# Nanobody substitutions against a Vibrio DUF4404 family protein

The target, a DUF4404 family protein from Vibrio: MVSSDNALNFDVKKQLEQIEAFTRDQQQEVQEMIAKSREQFNVSDPEESVDRIESEVNGMLSNIEGLLEQEIRKINEQLQQLLPND

The starting nanobody (VHH), numbered sequentially along its chain: ELQLVESGGGLVQAGGSLTVSCAASGDSISGYRMGWSRQAPGKERELVAEIGILGLAKYADTVKGRFTISRDNAKNTLYLQMNSLKPEDTAMYYCAAKSPLSAGGFDHWGQGTQVTVSG

Predicted structure:
């Protein structure tokens, strides 16, 4: 019979594995998006190309941060449901 | 829970164009990898196109250069623009989504929209 501490530890390990897999997928997507943007680099206007790529990267990183924060909040809410005082 | 409803299918002549849409409800698609699959009678379901959370599109070789997948997270909608249609593109087209932390592949599916290409 699994104690509540063992059940909580098991759930957290699975959630961490899922976060690691999600992060790896997003890292791969970021790398592929940057590679695509480099193929469109305009050597006649390199400042425009640098500004565009920088803006794209900042947007991607902000999007990923937001999604991770949302998923971490969901995990914290699940952990609070396992606490005995409520 | 995310629910997906396809629309825009119909009868189109070979060489023509058609856009199918997938309206999502119950959740935002912004955190989902999205895709289109198709199934012709007597054949296995085939992934046609997919688009990542950041917008990276990938295509099956059979449609590359003719089909374009896109997502509009603000309208909560996924699109498939199909150009240069062939009779071989005739199939039921299904919208699909993969949850951000799911262990498997696509875990949400629509009921499909029929596309028929007459030659």
């Amino acid at each position: 019979m699994v104690s509540s501490d063992n059940a909580l530890n098991f759930d957290v390990k699975k959630q961490l594995e899922q976060i690691e897999a999600f992060t790896r997928d997003q890292q791969q997507e970021v790398q592929e998006m940057i590679a695509k943007s480099r193929e469109q680099f305009n050597v006649s206007d390199p400042e425009e190309s640098v500004d565009r790529i920088e803006s794209e990267v900042n947007g991607m990183l902000s999007n990923i941060e937001g999604l991770l924060e949302q998923e971490i909040r969901k995990i914290n809410e699940q952990l609070q449901q396992l606490l005995p005082n409520d | 829970e995310l629910q997906l409803v396809e629309s825009g299918g119909g009868l189109v002549q070979a060489g023509g164009s058609l856009t199918v849409s997938c309206a999502a409800s119950g959740d935002s698609i912004s955190g989902y990898r999205m895709g289109w699959s198709r199934q012709a009678p007597g054949k296995e379901r085939e992934l046609v196109a997919e688009i990542g959370i950041l917008g990276l599109a990938k295509y099956a070789d059979t449609v590359k250069g003719r089909f374009t997948i896109s997502r509009d997270n603000a309208k909560n909608t996924l699109y498939l623009q199909m150009n240069s249609l062939k009779p071989e593109d005739t199939a039921m087209y299904y919208c699909a989504a993969k949850s951000p932390l799911s262990a498997g592949g696509f875990d949400h599916w629509g009921q499909g929209t029929q596309v028929t290409v007459s030659g």

All structures and effects on binding here are computed predictions, presumably reasonable guesses but not measurements.

## I to M at position 53

Is I to M at position 53, in CDR2, predicted to make this binder stickier to the target?

Result: No, it is predicted to be far less sticky. I53 rests against target F22 and L67 while its backbone hydrogen-bonds to target E29. With methionine, no reliable binding pose emerges, so there are no new contacts to explain the loss. The starting design remains the parent sequence, the best so far and the basis for the next variant.

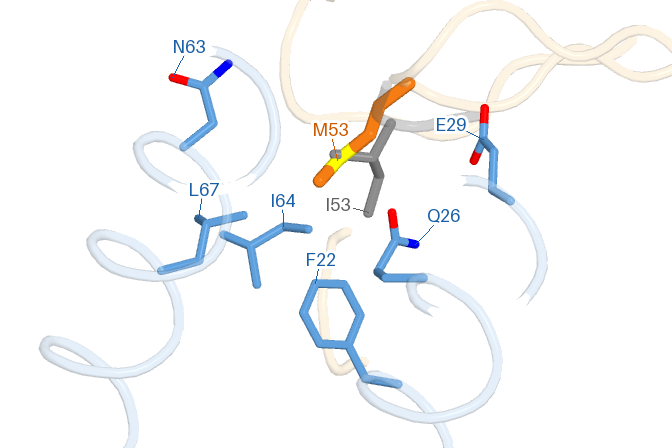
I to M at position 53, with the old side chain in gray, the new one in orange, and target residues including F22, E29 and L67 in blue. Throughout, dashed lines are the polar contacts of just the one model drawn; only those that persist from model to model count as bonds in the text.

## L to S at position 101

Does the variant with L to S at position 101, in CDR3, retain less predicted affinity than the parent sequence?

Result: Yes, it is predicted to retain far less. L101 lies against target Q18, I19, F22 and E71, with a backbone hydrogen bond to Q18. The serine variant cannot be placed with confidence, probably because so short a side chain leaves this patch uncovered.

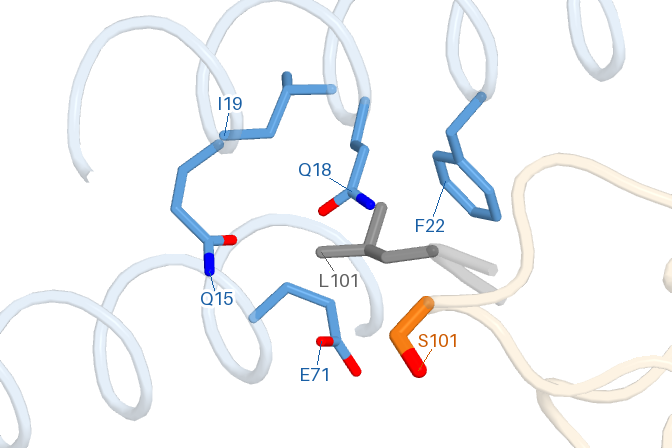
L to S at position 101, overlaid on the parent pose beside target Q18, I19, F22 and E71.

## L to F at position 56

Would L to F at position 56, in CDR2, be expected to mature affinity?

Result: No, it sharply erodes predicted affinity. L56 contacts target E29, E32 and M33, and its backbone bonds to E29. Phenylalanine is also hydrophobic, yet it leaves the pose uncertain, suggesting that hydrophobicity alone is not enough here.

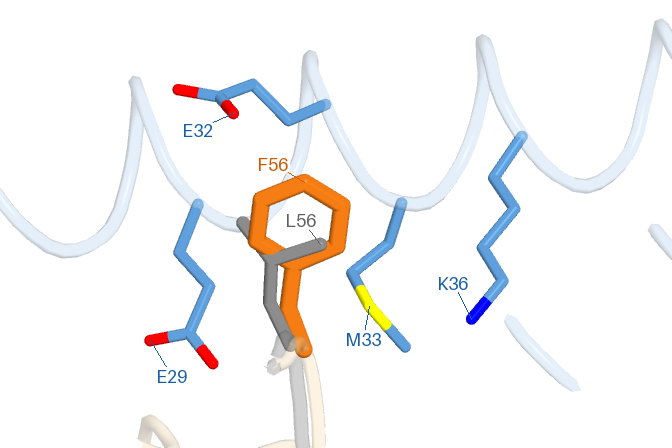
L to F at position 56, overlaid on the parent pose beside target E29, E32, M33 and K36.

## G to R at position 55

Will the target be bound less tightly in the model after G to R at position 55, in CDR2?

Result: Yes, modelled binding is much less tight. G55 belongs to a run of binder residues, 53 to 56, whose backbones hydrogen-bond to target E29. Arginine yields no convincing complex. Glycine can adopt backbone angles that strain other residues, and the loop may need that freedom to curl around the carboxylate.

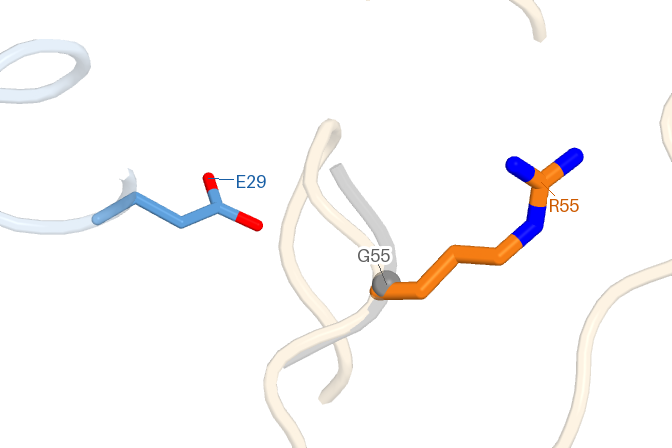
G to R at position 55, overlaid on the parent pose beside target E29.

## L to N at position 54

Is L to N at position 54, in CDR2, expected to make the binder stickier?

Result: No, it is expected to be much less sticky. Besides touching and bonding to target E29, L54 reaches a hydrophobic cluster of target V30, M60 and I64. The asparagine variant has no dependable pose, plausibly because a polar amide is a poor partner for those nonpolar side chains.

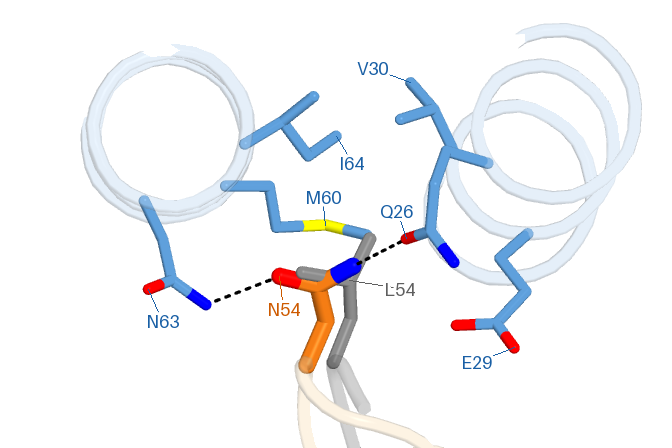
L to N at position 54, with target E29, V30, M60 and I64.

## L to F at position 101

Does the variant with L to F at position 101 retain less computed affinity than the parent sequence?

Result: No, it is computed to hold more. F101 keeps leucine's contacts with target I19, F22 and E71, gives up the packing and backbone bond at target Q18, and reaches target L67 and L68. The broad ring probably covers more of the nonpolar surface on these helical segments. This variant becomes the parent sequence.

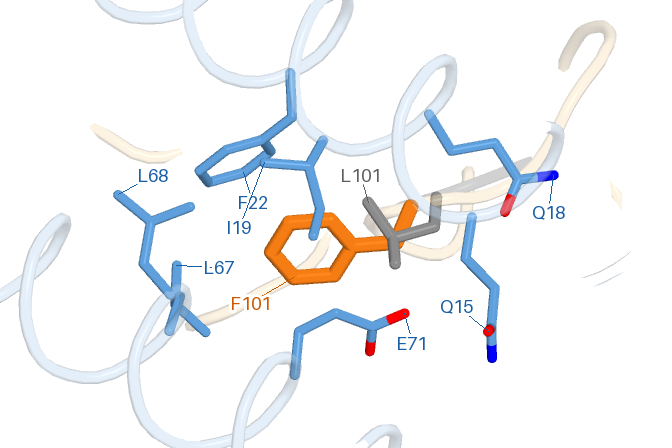
L to F at position 101, with target Q18, I19, F22, L67, L68 and E71.

## L to F at position 54

Would L to F at position 54 count as affinity-maturing in the prediction?

Result: No, it erodes predicted affinity. F54 meets the same target residues as leucine does in the current parent sequence (E29, V30, M60, N63 and I64) and keeps the backbone bond. However, binder I53 loses contact with target L67, so the bulkier ring may fit only by shifting its neighbour. L54 stays.

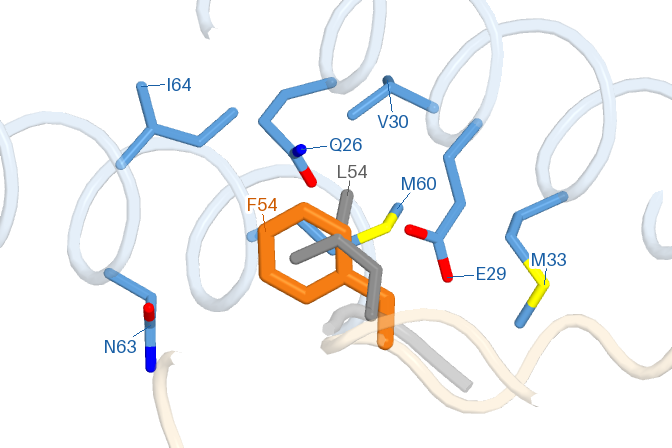
L to F at position 54, with target E29, V30, M60, N63 and I64.

## F to R at position 101

Is the target predicted to be bound less tightly after F to R at position 101?

Result: No, predicted binding is about equally tight. Arginine loses the ring's contacts with target F22, L67 and L68. It instead forms a salt bridge with target E71, hydrogen-bonds to Q15, makes a backbone bond with Q18 and lies along Q18, I19 and I75. Binder P100 also gains contact with target E71. These gains appear to offset the lost hydrophobic packing, but with no clear advantage, F101 stays.

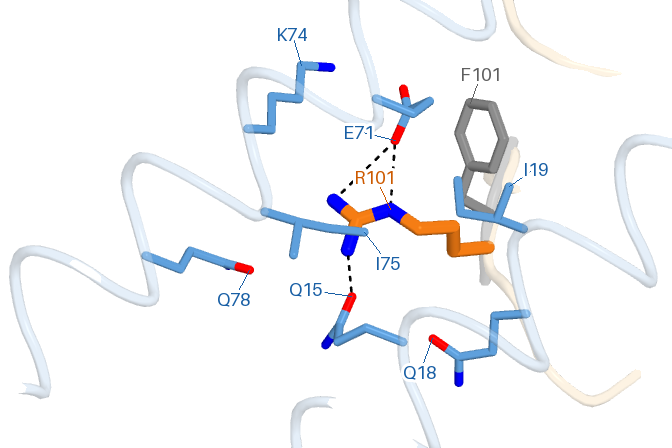
F to R at position 101, with target Q15, Q18, I19, E71 and I75.

## I to N at position 53

Does I to N at position 53 make the modelled binder stickier?

Result: Yes, it is predicted to be far stickier. Asparagine gives up isoleucine's packing against target F22 and L67, forms hydrogen bonds with target Q26 and N63, and preserves the backbone bond to E29. An amide can both donate and accept hydrogen bonds, which likely suits it to linking these two target amides. A position with hydrophobic contacts can thus have polar partners within reach. N53 joins F101 in the parent sequence.

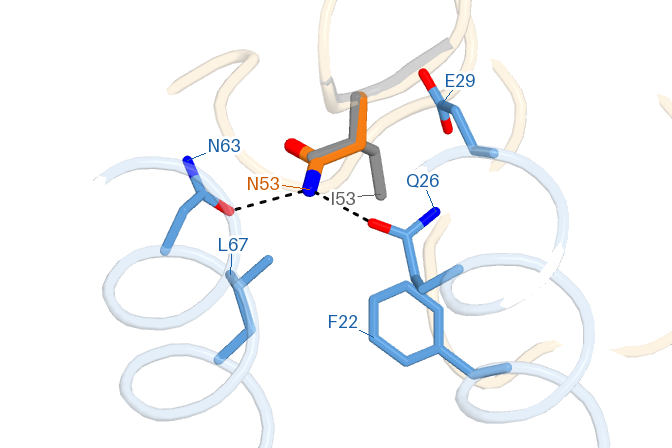
I to N at position 53, with target F22, Q26, E29, N63 and L67.

## F to E at position 101

Is the variant with F to E at position 101 expected to retain less affinity than the parent sequence?

Result: Yes, its expected affinity is far lower. F101 sits against target I19, F22, L67, L68 and E71, whereas glutamate gives no trustworthy pose. Since arginine is tolerated here, the sign of the charge probably matters: a carboxylate would repel target E71 while offering little to the nonpolar residues.

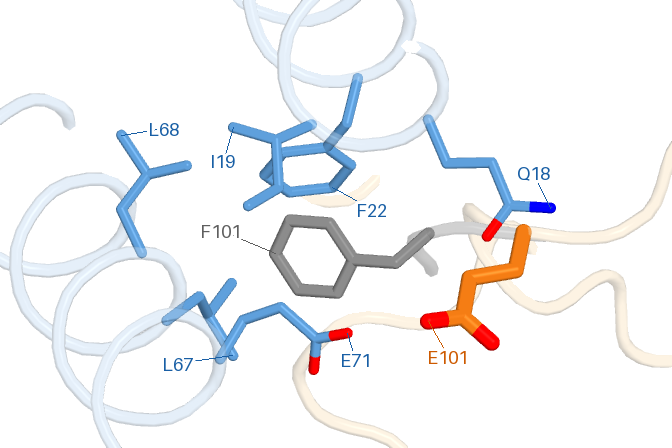
F to E at position 101, overlaid on the parent pose beside target I19, F22, L67, L68 and E71.

## L to N at position 56

Would L to N at position 56 be predicted to mature affinity?

Result: No, computed affinity falls. N56 keeps the backbone bond and the packing at target E29 and M33, and replaces leucine's packing at target E32 and K36 with hydrogen bonds. Binder A57 gains a backbone bond to K36, but binder L54 loses contact with target V30. The new bonds probably compete with water and fail to repay the lost packing. L56 stays.

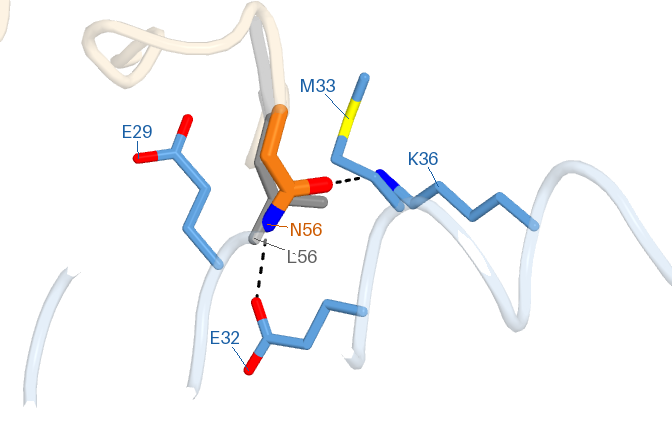
L to N at position 56, with target E29, E32, M33 and K36.

## A to L at position 103

Will predicted binding be less tight after A to L at position 103, in CDR3?

Result: No, it is predicted to be about as tight. Alanine only grazes target Q18, while leucine settles against target E17 and Q18. Binder F101 gains a backbone bond to Q18 but loses contact with target L67, so the changes may cancel. The substitution is not carried forward.

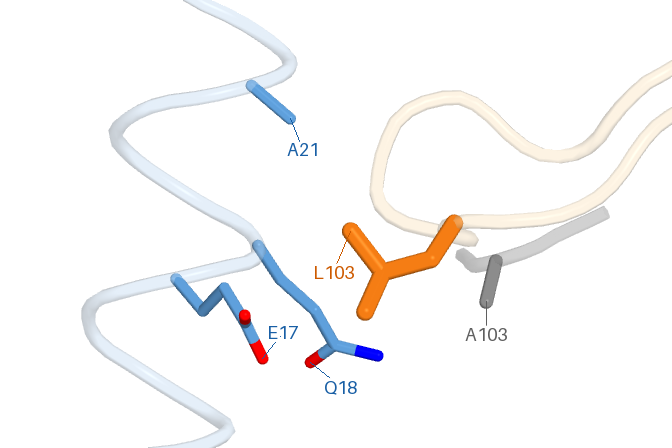
A to L at position 103, with target E17, Q18 and A21.

## G to M at position 31

Is G to M at position 31, in CDR1, predicted to make the binder stickier?

Result: No, the modelled binder is far less sticky. G31 makes only glancing contact with target F22 and L67, and the methionine variant has no reliable placement. There may be too little room for a large side chain, or the loop may depend on glycine's flexibility.

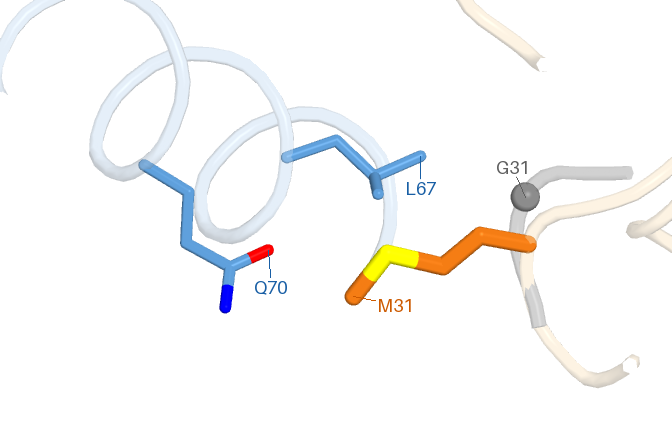
G to M at position 31, with target L67 and Q70.

## S to A at position 30

Does the variant with S to A at position 30, in CDR1, retain less predicted affinity than the parent sequence?

Result: No, it is predicted to retain about the same. Serine brushes target N63 and L67, and alanine brushes only L67. The hydroxyl seems to contribute little at this edge of the interface. The parent sequence keeps S30.

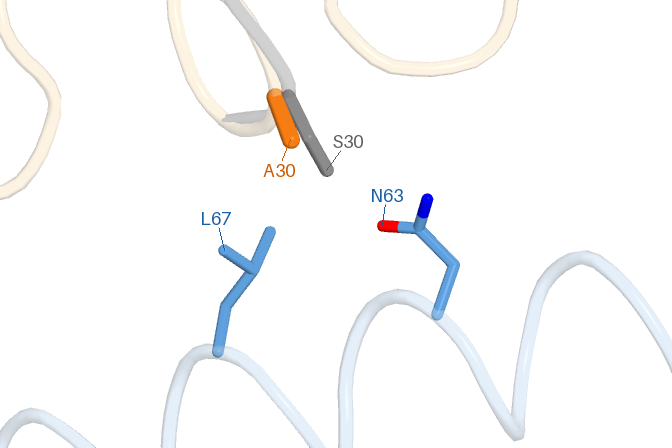
S to A at position 30, with target N63 and L67.

## L to T at position 54

Would L to T at position 54 be considered affinity-maturing in the model?

Result: No, it severely erodes modelled affinity. L54 spans target E29, V30, M60, N63 and I64, but with threonine the complex is too uncertain to interpret. Being shorter and partly polar, threonine probably cannot fill the hydrophobic cluster, in keeping with the result for asparagine here.

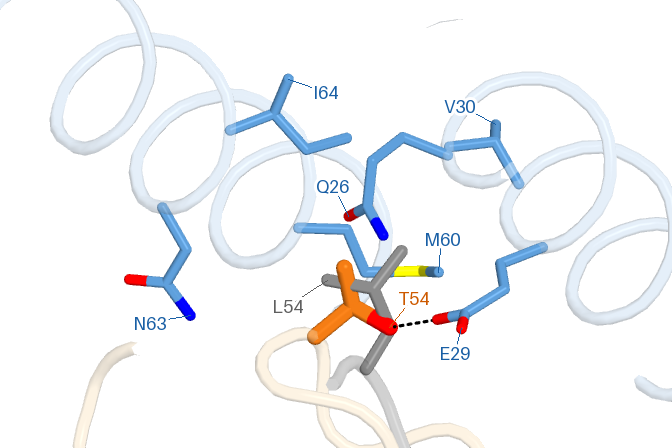
L to T at position 54, with target E29, V30, M60, N63 and I64.

## L to I at position 56

Is the target expected to be bound less tightly after L to I at position 56?

Result: Yes, predicted binding is far less tight. I56 keeps the backbone bond and the contacts with target E29, E32 and M33, but no longer reaches K36. Binder L54 also loses target V30 and N63, although binder S30 gains a hydrogen bond to N63. Isoleucine has the same atoms as leucine but branches closer to the backbone, which may unseat the loop. L56 stays.

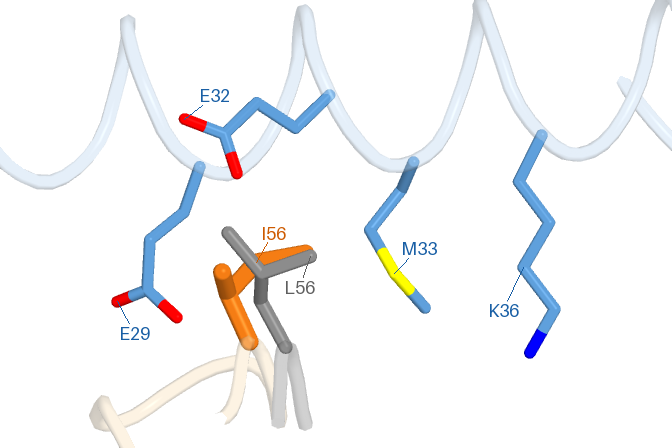
L to I at position 56, with target E29, E32, M33 and K36.

## L to W at position 56

Is L to W at position 56 computed to make the binder stickier?

Result: No, it is computed to be less sticky. Tryptophan keeps leucine's backbone bond and its contacts with target E29, E32, M33 and K36, so the local contacts do not explain the drop. Elsewhere, binder R33 loses its salt bridge with target D25, perhaps because the large ring shifts how the binder sits. The parent sequence is unchanged.

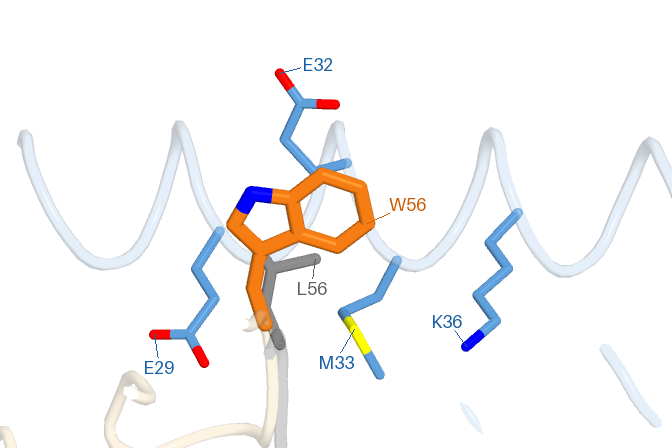
L to W at position 56, with target E29, E32, M33 and K36.

## N to S at position 53

Does the variant with N to S at position 53 retain less modelled affinity than the parent sequence?

Result: Yes, it is predicted to retain far less. Serine keeps the hydrogen bond to target Q26 and the backbone bond to E29, but lacks asparagine's bond to target N63. Binder L54 also loses contact with target V30. Serine is probably too short to link Q26 and N63, suggesting that reach matters along with polarity. N53 stays.

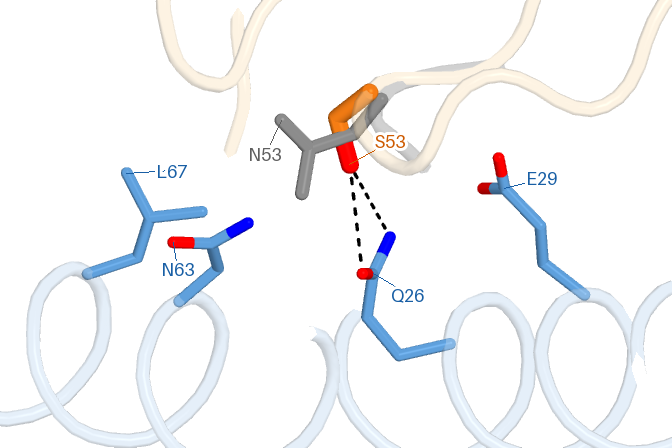
N to S at position 53, with target Q26, E29, N63 and L67.

## G to Y at position 31

Would G to Y at position 31 be expected to mature affinity?

Result: No, it greatly erodes predicted affinity. Tyrosine presses against target N63 and L67, whereas glycine only skims F22 and L67. At the same time, binder N53 loses both its hydrogen bond to target N63 and its backbone bond to target E29. The new packing seems to displace more valuable interactions, and G31 stays.

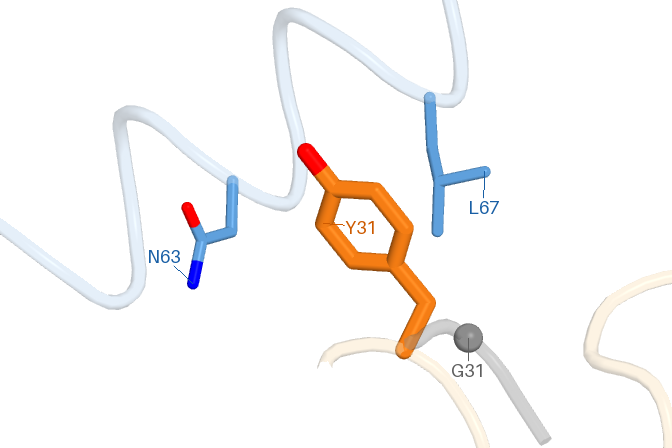
G to Y at position 31, with target N63 and L67.

## What this target wants from a binder

The best design overall carries I to N at position 53 and L to F at position 101, and is predicted to bind far better than the starting nanobody, in a confidently modelled pose.

Its sequence: ELQLVESGGGLVQAGGSLTVSCAASGDSISGYRMGWSRQAPGKERELVAEIGNLGLAKYADTVKGRFTISRDNAKNTLYLQMNSLKPEDTAMYYCAAKSPFSAGGFDHWGQGTQVTVSG

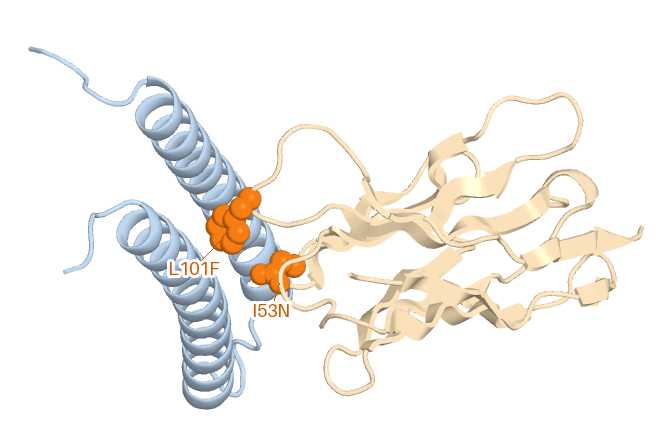
The whole final complex, with the target in pale blue, the binder in pale orange, and the substituted side chains N53 and F101 as orange spheres.

The predictions favor a CDR2 loop whose backbone, from position 53 to 56, holds target E29. Among the residues tried, position 53 does best with asparagine, which links target Q26 and N63. Position 54 favors leucine against target V30, M60 and I64, position 55 favors glycine over arginine, and position 56 favors leucine along target E32, M33 and K36. Salt bridges from binder R33 to target D25 and from binder K58 to target E32 accompany these contacts, though neither binder residue is tested by substitution.

In CDR3, binder P100 rests on target F22, and position 101 favors a large side chain: either phenylalanine covering target I19, F22, L67 and L68, or arginine pairing with target E71. Alanine at binder position 30 and leucine at 103 are tolerated without a clear gain.

The predictions argue against serine or glutamate at binder position 101, methionine or serine at 53, polar or aromatic residues at 54 and 56, isoleucine at 56, and bulky side chains at 31. Above all, they favor leaving the CDR2 contacts intact, since variants that gain new contacts while disturbing N53 or L54 are predicted to bind less well.